A helical surface crowded with lysine and arginine sets a clear problem: what should a binder offer so much positive charge, and what can it do with the small and polar residues in between? The target here is an HU family DNA-binding protein from Bacteroidaceae, and its site includes Lys4, Arg9, Lys13, Lys16, Lys17, Arg18 and Lys88, with Thr8, Ala11, His12, Thr14 and Gly15 among them. The binder is an antibody Fv. Its residues carry the prefix H: (heavy chain) or L: (light chain), target residues carry none, and numbering runs sequentially along each chain. The structures and binding effects described here are all computed; none has been measured.

Target sequence: MRKKELLTRIAHKTGKKRDDVRIIVEELIAEMKETMISGENIYIRGFGSFVTKKRASKIARNIKANCGFVVPSHNVAVFKPCKEFAGKVRGTI

Starting design: VH: EVQLVQSGPELKKPGASVKVSCKASGYTITDYFINWVRQAPGQGLEWMGWIATDDGETTYADDFKGRFVFSLDTSVSTAYLQISSLKAEDTAVYYCERYSEESNWGQGTLVTVSS VL: DIQVTQSPSSLSASVGDRVTITCITSTDVFSIINWYQQKPGKVPKLLISGTTNLVPGVPSRFSGSGSGTDFTLTISSLQPEDVATYYCLQLYDLTATFGQGTKVEIK

Predicted structure:
Amino acid sequence: MRKKELLTRIAHKTGKKRDDVRIIVEELIAEMKETMISGENIYIRGFGSFVTKKRASKIARNIKANCGFVVPSHNVAVFKPCKEFAGKVRGTI
Amino acid sequence: EVQLVQSGPELKKPGASVKVSCKASGYTITDYFINWVRQAPGQGLEWMGWIATDDGETTYADDFKGRFVFSLDTSVSTAYLQISSLKAEDTAVYYCERYSEESNWGQGTLVTVSS
Amino acid sequence: DIQVTQSPSSLSASVGDRVTITCITSTDVFSIINWYQQKPGKVPKLLISGTTNLVPGVPSRFSGSGSGTDFTLTISSLQPEDVATYYCLQLYDLTATFGQGTKVEIK
């Protein structure tokens, strides 16, 4: 499902102007990105959390060349759904 | 002051076509979807579909895929319903509706299909 | 398309009675249900959106409830001006489906 389809469904359900729905959704996405890039997590009750996790540096090996190279440490954006949401997606509740 | 004013009643023979108009005033027509709803005499409401008035995207209920076509002319703030290959069972009142936080309905257009 | 079944198809009640109309959908519609009133010879009027949200100007004797597939419109104290046919509408998918209607009359 692409963003335009989501916006259309929201406008259909709510009776709001589709362009207003687009503006608000796009600003929400931008705000969430800016927040996480700044190092802050996002917590949404009943949905889940958007957190940054740090991955440690490691040395990967080129076994054929018998040498290593460095994969530097980096931050990763991760979504952790709340238990109820995850369970419904899995089909266990 | 939102108003949807529909074209007048139509008497048609089977096999003909009809085009019902729905002129919007009191708001900008491209702001909200226009729904079309049918009500056969003495029967309930049937949802036919909508047109997205900003880009012309349409959706039809299963029973209305084919002979029913929604269109829009934003220069005159008017939505249209065209029905081709008319059948006797198409006899009904046809409504246009702006769904928003309020619901605004046109007055209805009676289309009668009789041999 | 999602099927919507309304009950009863008609009812007759006295002024002041509590009236309940039920709407059952073929699948979960996540509470995306509206209720409409159509008085004889008039165009339909939106009463309730999103299962429970009373539209401004609608009398407070009207209320909506329900979840999942089962939804209810309640008129707490029926008035003479409430003689009408009532419809539920699901609009969860990109289409929409009316129930078949419930005709309410005064005894």
């Amino acid at each position: 499902m692409r963003k335009k389809e989501l916006l259309t469904r929201i406008a259909h359900k709510t009776g709001k102007k589709r362009d207003d729905v687009r503006i608000i959704v796009e600003e929400l996405i931008a705000e969430m990105k800016e927040t996480m890039i700044s190092g802050e997590n996002i917590y949404i009750r009943g949905f889940g959390s958007f957190v940054t996790k740090k991955r440690a540096s490691k040395i990967a090996r080129n076994i054929k060349a018998n040498c290593g190279f460095v994969v530097p440490s980096h931050n990763v954006a991760v979504f952790k759904p709340c238990k109820e949401f995850a369970g419904k997606v899995r089909g266990t509740i | 002051e939102v108003q949807l004013v529909q074209s007048g009643p139509e008497l048609k023979k089977p096999g003909a076509s009809v085009k019902v108009s729905c002129k919007a005033s009191g708001y900008t027509i491209t702001d909200y979807f226009i729904n079309w709803v049918r009500q056969a005499p003495g029967q309930g409401l049937e949802w036919m579909g909508w047109i997205a008035t900003d880009d012309g995207e349409t959706t039809y209920a299963d029973d209305f895929k084919g002979r029913f076509v929604f269109s829009l002319d934003t220069s005159v703030s008017t939505a249209y319903l065209q029905i081709s290959s008319l059948k006797a069972e198409d006899t009904a009142v046809y409504y246009c509706e702006r769904y928003s936080e309020e619901s605004n309905w046109g007055q209805g257009t009676l289309v009668t299909v009789s041999s | 398309d999602i099927q919507v079944t309304q009950s009863p198809s008609s009812l007759s009640a006295s002024v002041g009675d509590r009236v309940t109309i039920t709407c059952i959908t073929s699948t979960d519609v996540f509470s995306i249900i509206n209720w409409y009133q159509q008085k004889p010879g008039k165009v339909p009027k939106l009463l309730i959106s999103g299962t429970t949200n009373l539209v401004p100007g609608v009398p407070s004797r009207f209320s909506g409830s329900g979840s999942g597939t089962d939804f209810t419109l309640t008129i707490s104290s029926l008035q003479p001006e409430d003689v009408a046919t009532y419809y539920c509408l699901q609009l969860y998918d990109l289409t929409a489906t009316f129930g078949q209607g419930t005709k309410v009359e005064i005894k």

Does H:E101W + L:Y92F leave binding unchanged?

Prediction: No, binding goes down. H:Glu101, in CDR-H3, forms a salt bridge with Lys16, and L:Tyr92, in CDR-L3, packs against Lys13. Neither replacement settles into a reliable modelled position. Tryptophan cannot supply the lost negative charge, which may contribute, but the two mutations are not separated. The starting design remains the best design so far.

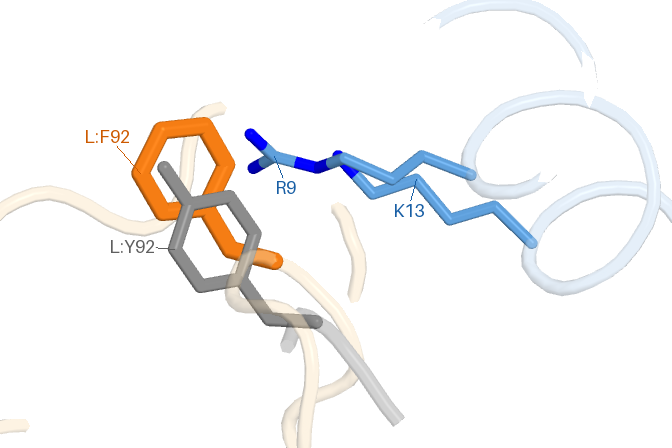
Close-up of L:Y92F near the target's Arg9 and Lys13, with the old side chain gray, the new one orange and the target's residues blue. The close-ups each come from a single predicted structure, whose polar contacts are dashed; the description keeps to bonds found in a majority of the models.

In a hypothetical where the best design so far acquires L:D93K, which direction would binding move?

Prediction: Upward, most likely. L:Asp93, in CDR-L3, holds His12 through a backbone hydrogen bond. That bond disappears, and L:Lys93 lies against Arg9 instead. Nearby, L:Leu94 gains contact with Glu5 while L:Tyr92 loses Lys13. A lysine beside an arginine would normally be unwelcome, so these contacts do not explain the gain. L:Lys93 is carried forward.

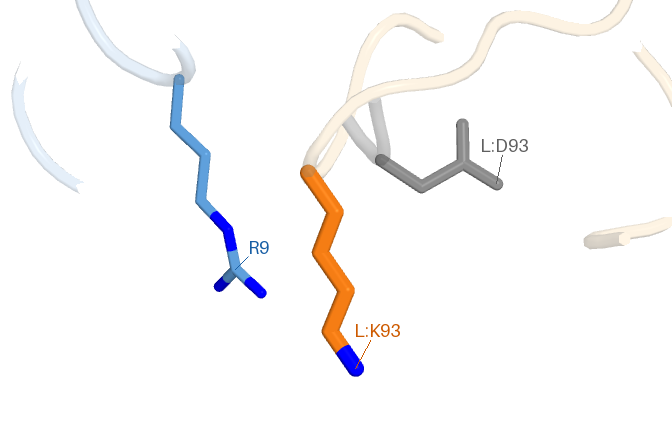
Close-up of L:D93K beside the target's Arg9.

Is binding gained or reduced with H:S100N + L:L94N?

Prediction: Gained. H:Ser100, in CDR-H3, only grazes Gly15, and H:Asn100 adds a slight touch on Thr14. In CDR-L3, L:Leu94 packs against Glu5, Thr8 and Arg9, whereas L:Asn94 makes just light contact with Arg9 and His12. L:Leu91 also loses its packing on His12. Contacts thin out overall, so they leave the improvement unexplained, and the pair cannot be credited separately. Both mutations are kept.

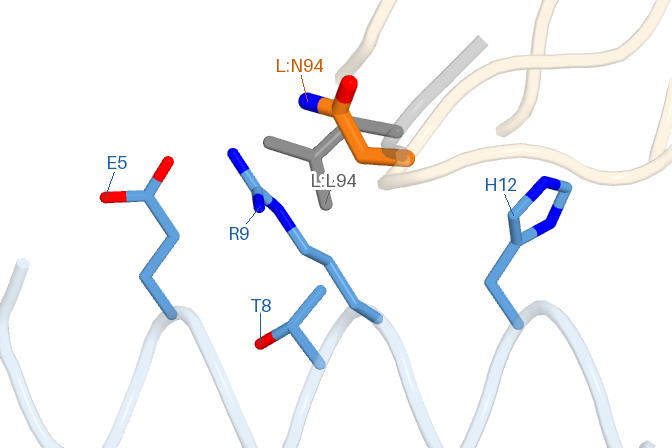
Close-up of L:L94N with the target's Glu5, Thr8, Arg9 and His12.

Determine whether binding rises after L:I32R.

Prediction: No, it falls, and by a large margin. L:Ile32, in CDR-L1, packs against Lys13. The model finds no dependable position for L:Arg32. Bringing a second positive charge towards Lys13 is a plausible part of the trouble. L:Ile32 stays in the best design so far.

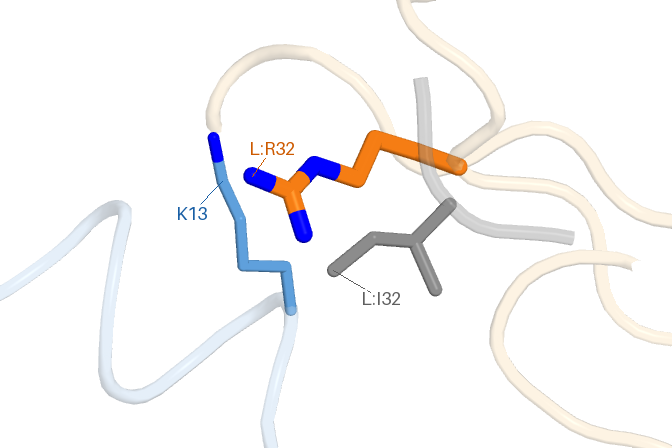
Close-up of L:I32R near the target's Lys13.

Pick the right word for the L:L91S variant's binding: stronger or weaker?

Prediction: Weaker, by a wide margin. L:Leu91, in CDR-L3, also packs against Lys13, and L:Ser91 has no reliably modelled placement there. Serine is much smaller and more polar, so it probably cannot replace leucine's greasy bulk. The candidate is dropped.

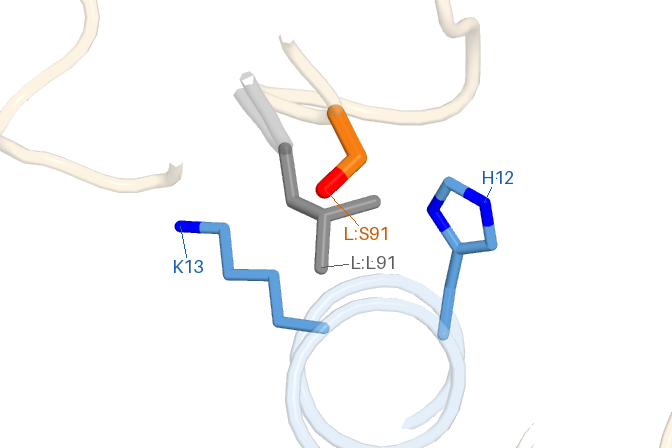
Close-up of L:L91S near the target's His12 and Lys13.

Does L:I32L, a swap between two hydrophobic side chains of equal size, leave binding unchanged?

Prediction: No, binding goes down, again severely. Yet L:Leu32 still packs against Lys13, just as L:Ile32 does. The listed contact therefore cannot account for the loss. The two side chains branch differently, so shape may matter here, but that is only a guess. L:Ile32 is retained.

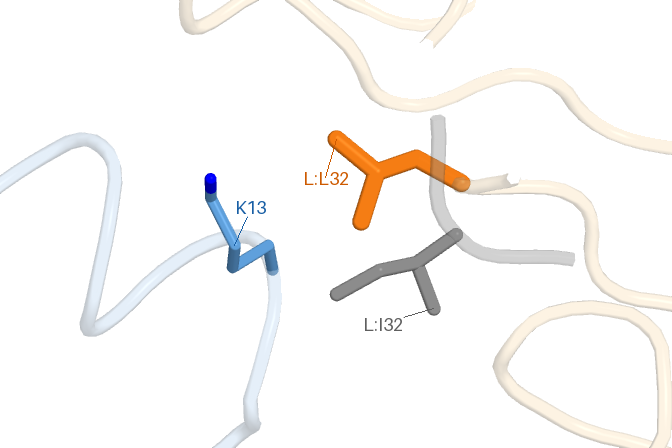
Close-up of L:I32L near the target's Lys13.

Suppose the best design so far acquires L:V29E. Which direction would binding move?

Prediction: Upward, most likely. L:Val29, in CDR-L1, has no lasting contact with the target. L:Glu29 forms a salt bridge with Lys88. An acid meeting a lysine that the old side chain left unused is a likely reason for the gain, and here one mutation stands alone. L:Glu29 joins the best design so far.

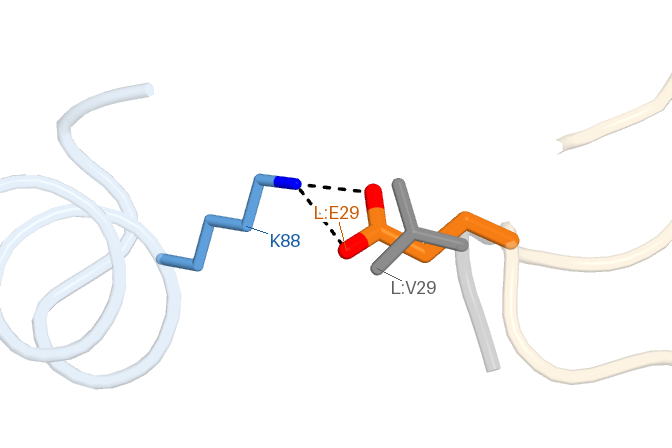
Close-up of L:V29E with the target's Lys88.

Is binding gained or reduced with H:D54Y?

Prediction: Reduced. H:Asp54, in CDR-H2, forms a salt bridge with Arg18. H:Tyr54 packs against Lys4 and Arg18 and hydrogen-bonds to Thr8 and Arg18, while H:Asp31 gains a salt bridge with Lys17 and a backbone hydrogen bond with Arg18. Against that, H:Asp55 and H:Glu57 lose their salt bridges with Arg18, and H:Phe33 loses its packing there. The likely lesson is that new contacts do not make up for lost charge pairing. H:Asp54 stays.

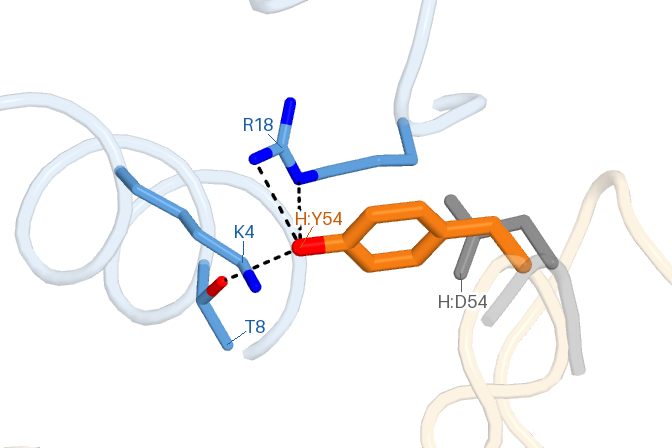
Close-up of H:D54Y with the target's Lys4, Thr8 and Arg18.

Determine whether binding rises after H:D55W + L:L91Y.

Prediction: No, it falls a long way. H:Asp55, in CDR-H2, makes salt bridges with Lys4 and Arg18; H:Trp55 packs on both but has no charge to offer. L:Tyr91 reaches His12 as well as Lys13, where L:Leu91 packs on Lys13 alone. H:Asp31 gains a salt bridge with Lys17, and H:Tyr99 a hydrogen bond to the backbone of Lys13, but L:Phe30 loses its own backbone bond to Lys13. Losing the acid may well hurt, though the pair hides each mutation's share. Neither is adopted.

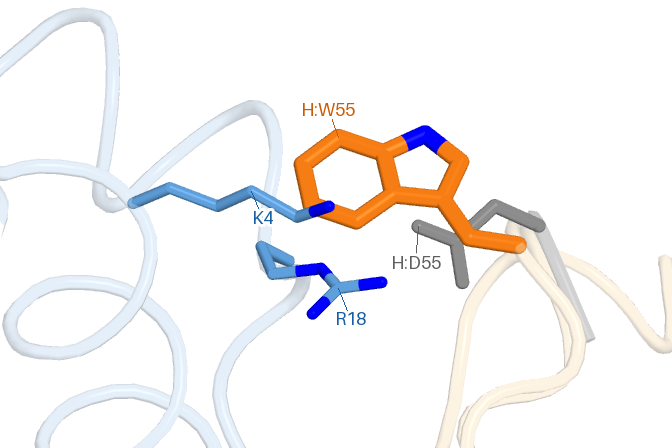
Close-up of H:D55W with the target's Lys4 and Arg18.

For the H:E101T + L:I32G variant, which word fits its binding: stronger or weaker?

Prediction: Weaker. H:Glu101 gives up its salt bridge with Lys16, leaving H:Thr101 with faint touches on Thr14, Gly15 and Lys16. L:Gly32 has no steady contact where L:Ile32 packed on Lys13. The salt bridge from L:Glu29 to Lys88 also goes, while H:Asp31 gains one with Lys17. Missing charge and missing bulk are both reasonable suspects, and this pair cannot tell them apart. The best design so far is unchanged.

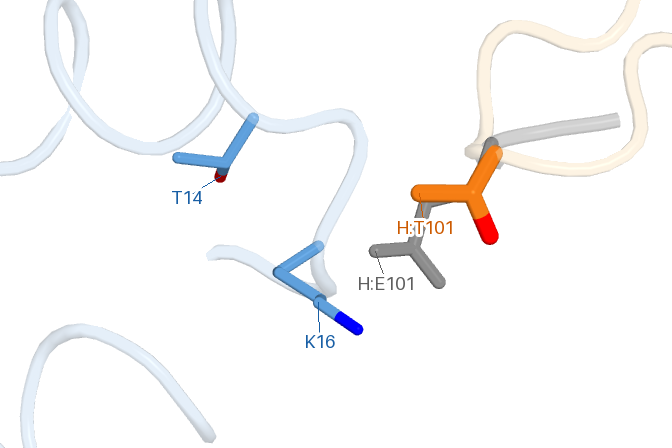
Close-up of H:E101T with the target's Thr14 and Lys16.

Does L:F30Y + L:L91F leave binding unchanged?

Prediction: No, binding goes down. L:Phe30, in CDR-L1, makes a backbone hydrogen bond to Lys13; L:Tyr30 merely brushes that residue. L:Phe91 packs on both His12 and Lys13, and H:Tyr99 gains a hydrogen bond to the backbone of Lys13. The lost bond may outweigh these additions, but the mutations are not tested apart. Both are set aside.

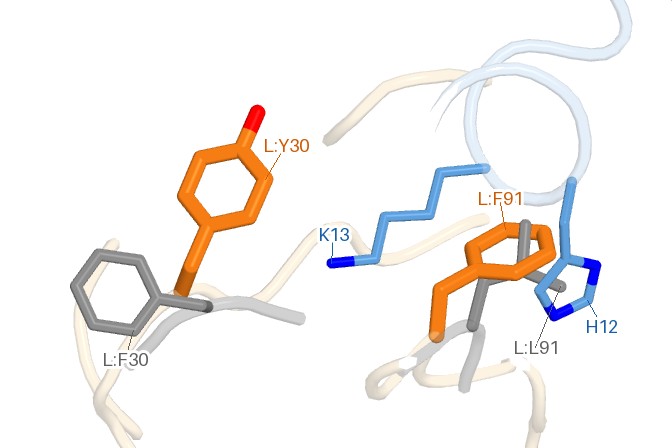
Close-up of L:F30Y + L:L91F with the target's His12 and Lys13.

If the best design so far acquires H:D54M, which direction would binding move?

Prediction: Downward, most likely. The salt bridge from H:Asp54 to Arg18 is replaced by light contact between H:Met54 and Arg18 and Asp19. H:Glu57 loses its salt bridge with Arg18 too. H:Asp31 gains one with Lys17, and H:Phe33 packs against Ala11. As with tyrosine at this position, an uncharged side chain probably gives up too much against arginine. H:Asp54 stays again.

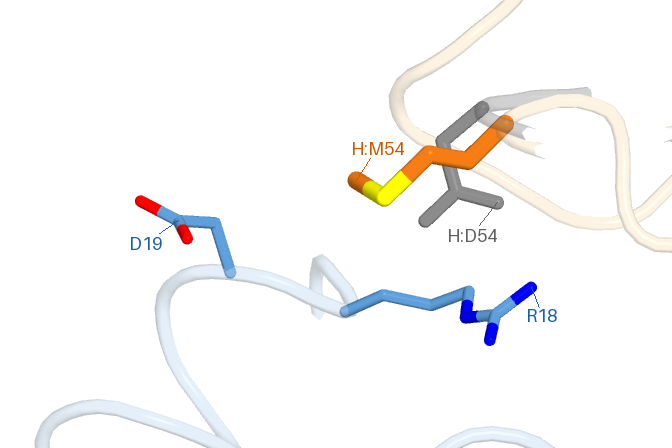
Close-up of H:D54M with the target's Arg18 and Asp19.

Is binding gained or reduced with L:T95V?

Prediction: Neither; it's about the same. L:Thr95, in CDR-L3, hydrogen-bonds to His12 through its backbone, and L:Val95 keeps that bond. Since the side chain does not make the bond, a replacement of similar size is likely to be tolerated. With nothing gained, L:Thr95 remains.

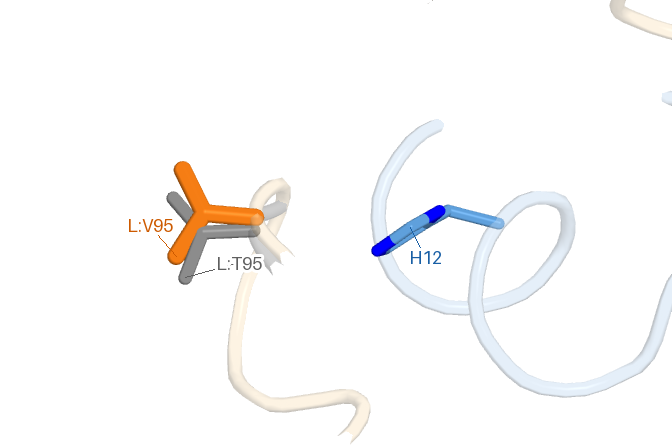
Close-up of L:T95V near the target's His12.

Determine whether binding rises after H:Y99G + L:A96S.

Prediction: Yes, it rises. H:Tyr99, in CDR-H3, packs on Thr14 and Gly15, while H:Gly99 only skims Gly15. In CDR-L3, L:Ala96 lightly touches His12, and L:Ser96 hydrogen-bonds to it. Elsewhere, H:Asp31 gains a salt bridge with Lys17, H:Trp50 a hydrogen bond to His12, and H:Asn100 packing on Gly15. The new polar contacts plausibly help, but credit belongs to the pair. Both mutations enter the best design so far.

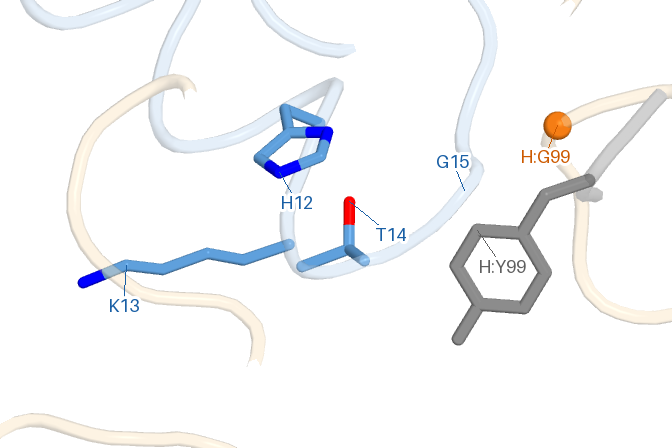
Close-up of H:Y99G with the target's His12, Lys13, Thr14 and Gly15.

Pick the right word for the L:N94I variant's binding: stronger or weaker?

Prediction: Neither; about equal. L:Asn94 lightly touches Arg9 and His12, whereas L:Ile94 packs against Arg9. The extra packing brings no predicted benefit, and the contacts do not say why. L:Asn94 is kept.

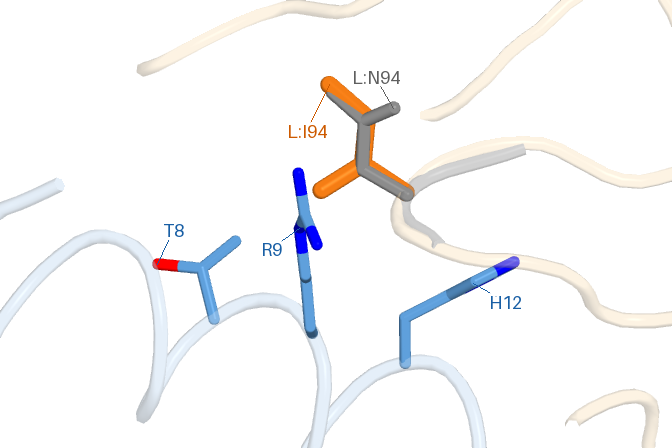
Close-up of L:N94I with the target's Thr8, Arg9 and His12.

The overall best design combines H:Y99G, H:S100N, L:V29E, L:D93K, L:L94N and L:A96S. It is predicted to bind far better than the starting design, with moderate confidence in its modelled interface.

Final design: VH: EVQLVQSGPELKKPGASVKVSCKASGYTITDYFINWVRQAPGQGLEWMGWIATDDGETTYADDFKGRFVFSLDTSVSTAYLQISSLKAEDTAVYYCERGNEESNWGQGTLVTVSS VL: DIQVTQSPSSLSASVGDRVTITCITSTDEFSIINWYQQKPGKVPKLLISGTTNLVPGVPSRFSGSGSGTDFTLTISSLQPEDVATYYCLQLYKNTSTFGQGTKVEIK

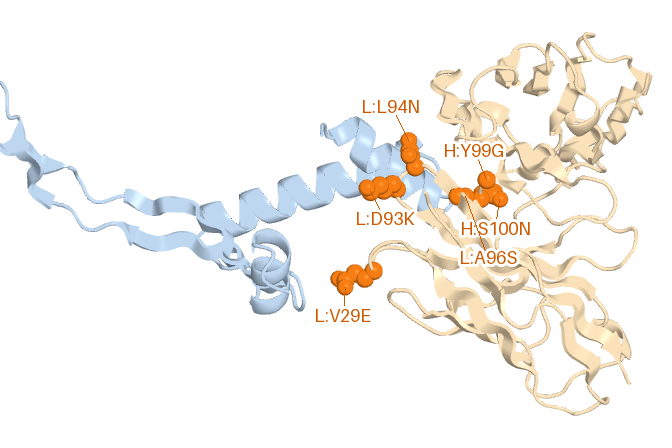
The whole final complex, with the target pale blue, the binder pale orange and the side chains that differ from the start shown as orange spheres.

What does this target want from a binder? Above all, the predictions favor acids placed against its lysines and arginines. H:Asp54 has the clearest support, since both uncharged replacements weaken predicted binding, and L:Glu29 improves it by reaching Lys88. H:Asp55 and H:Glu101 appear to play the same part, but they were changed only alongside light-chain mutations. H:Asp31 and H:Glu57 also pair with basic residues, though neither was varied.

Around Lys13, the predictions favor keeping L:Ile32 and L:Leu91. Arginine and even leucine are heavily penalized at L:32, as is serine at L:91; glycine at L:32 and aromatics at L:91 also fared badly, but only in pairs. Near His12, L:95 tolerates valine, and L:Ser96 looks useful together with H:Gly99.

Avoid trading a salt bridge for neutral bulk, and avoid judging a mutation by its number of contacts. Avoid treating charge as a complete rule, too: L:Lys93 is favored beside Arg9, for reasons the contacts do not reveal.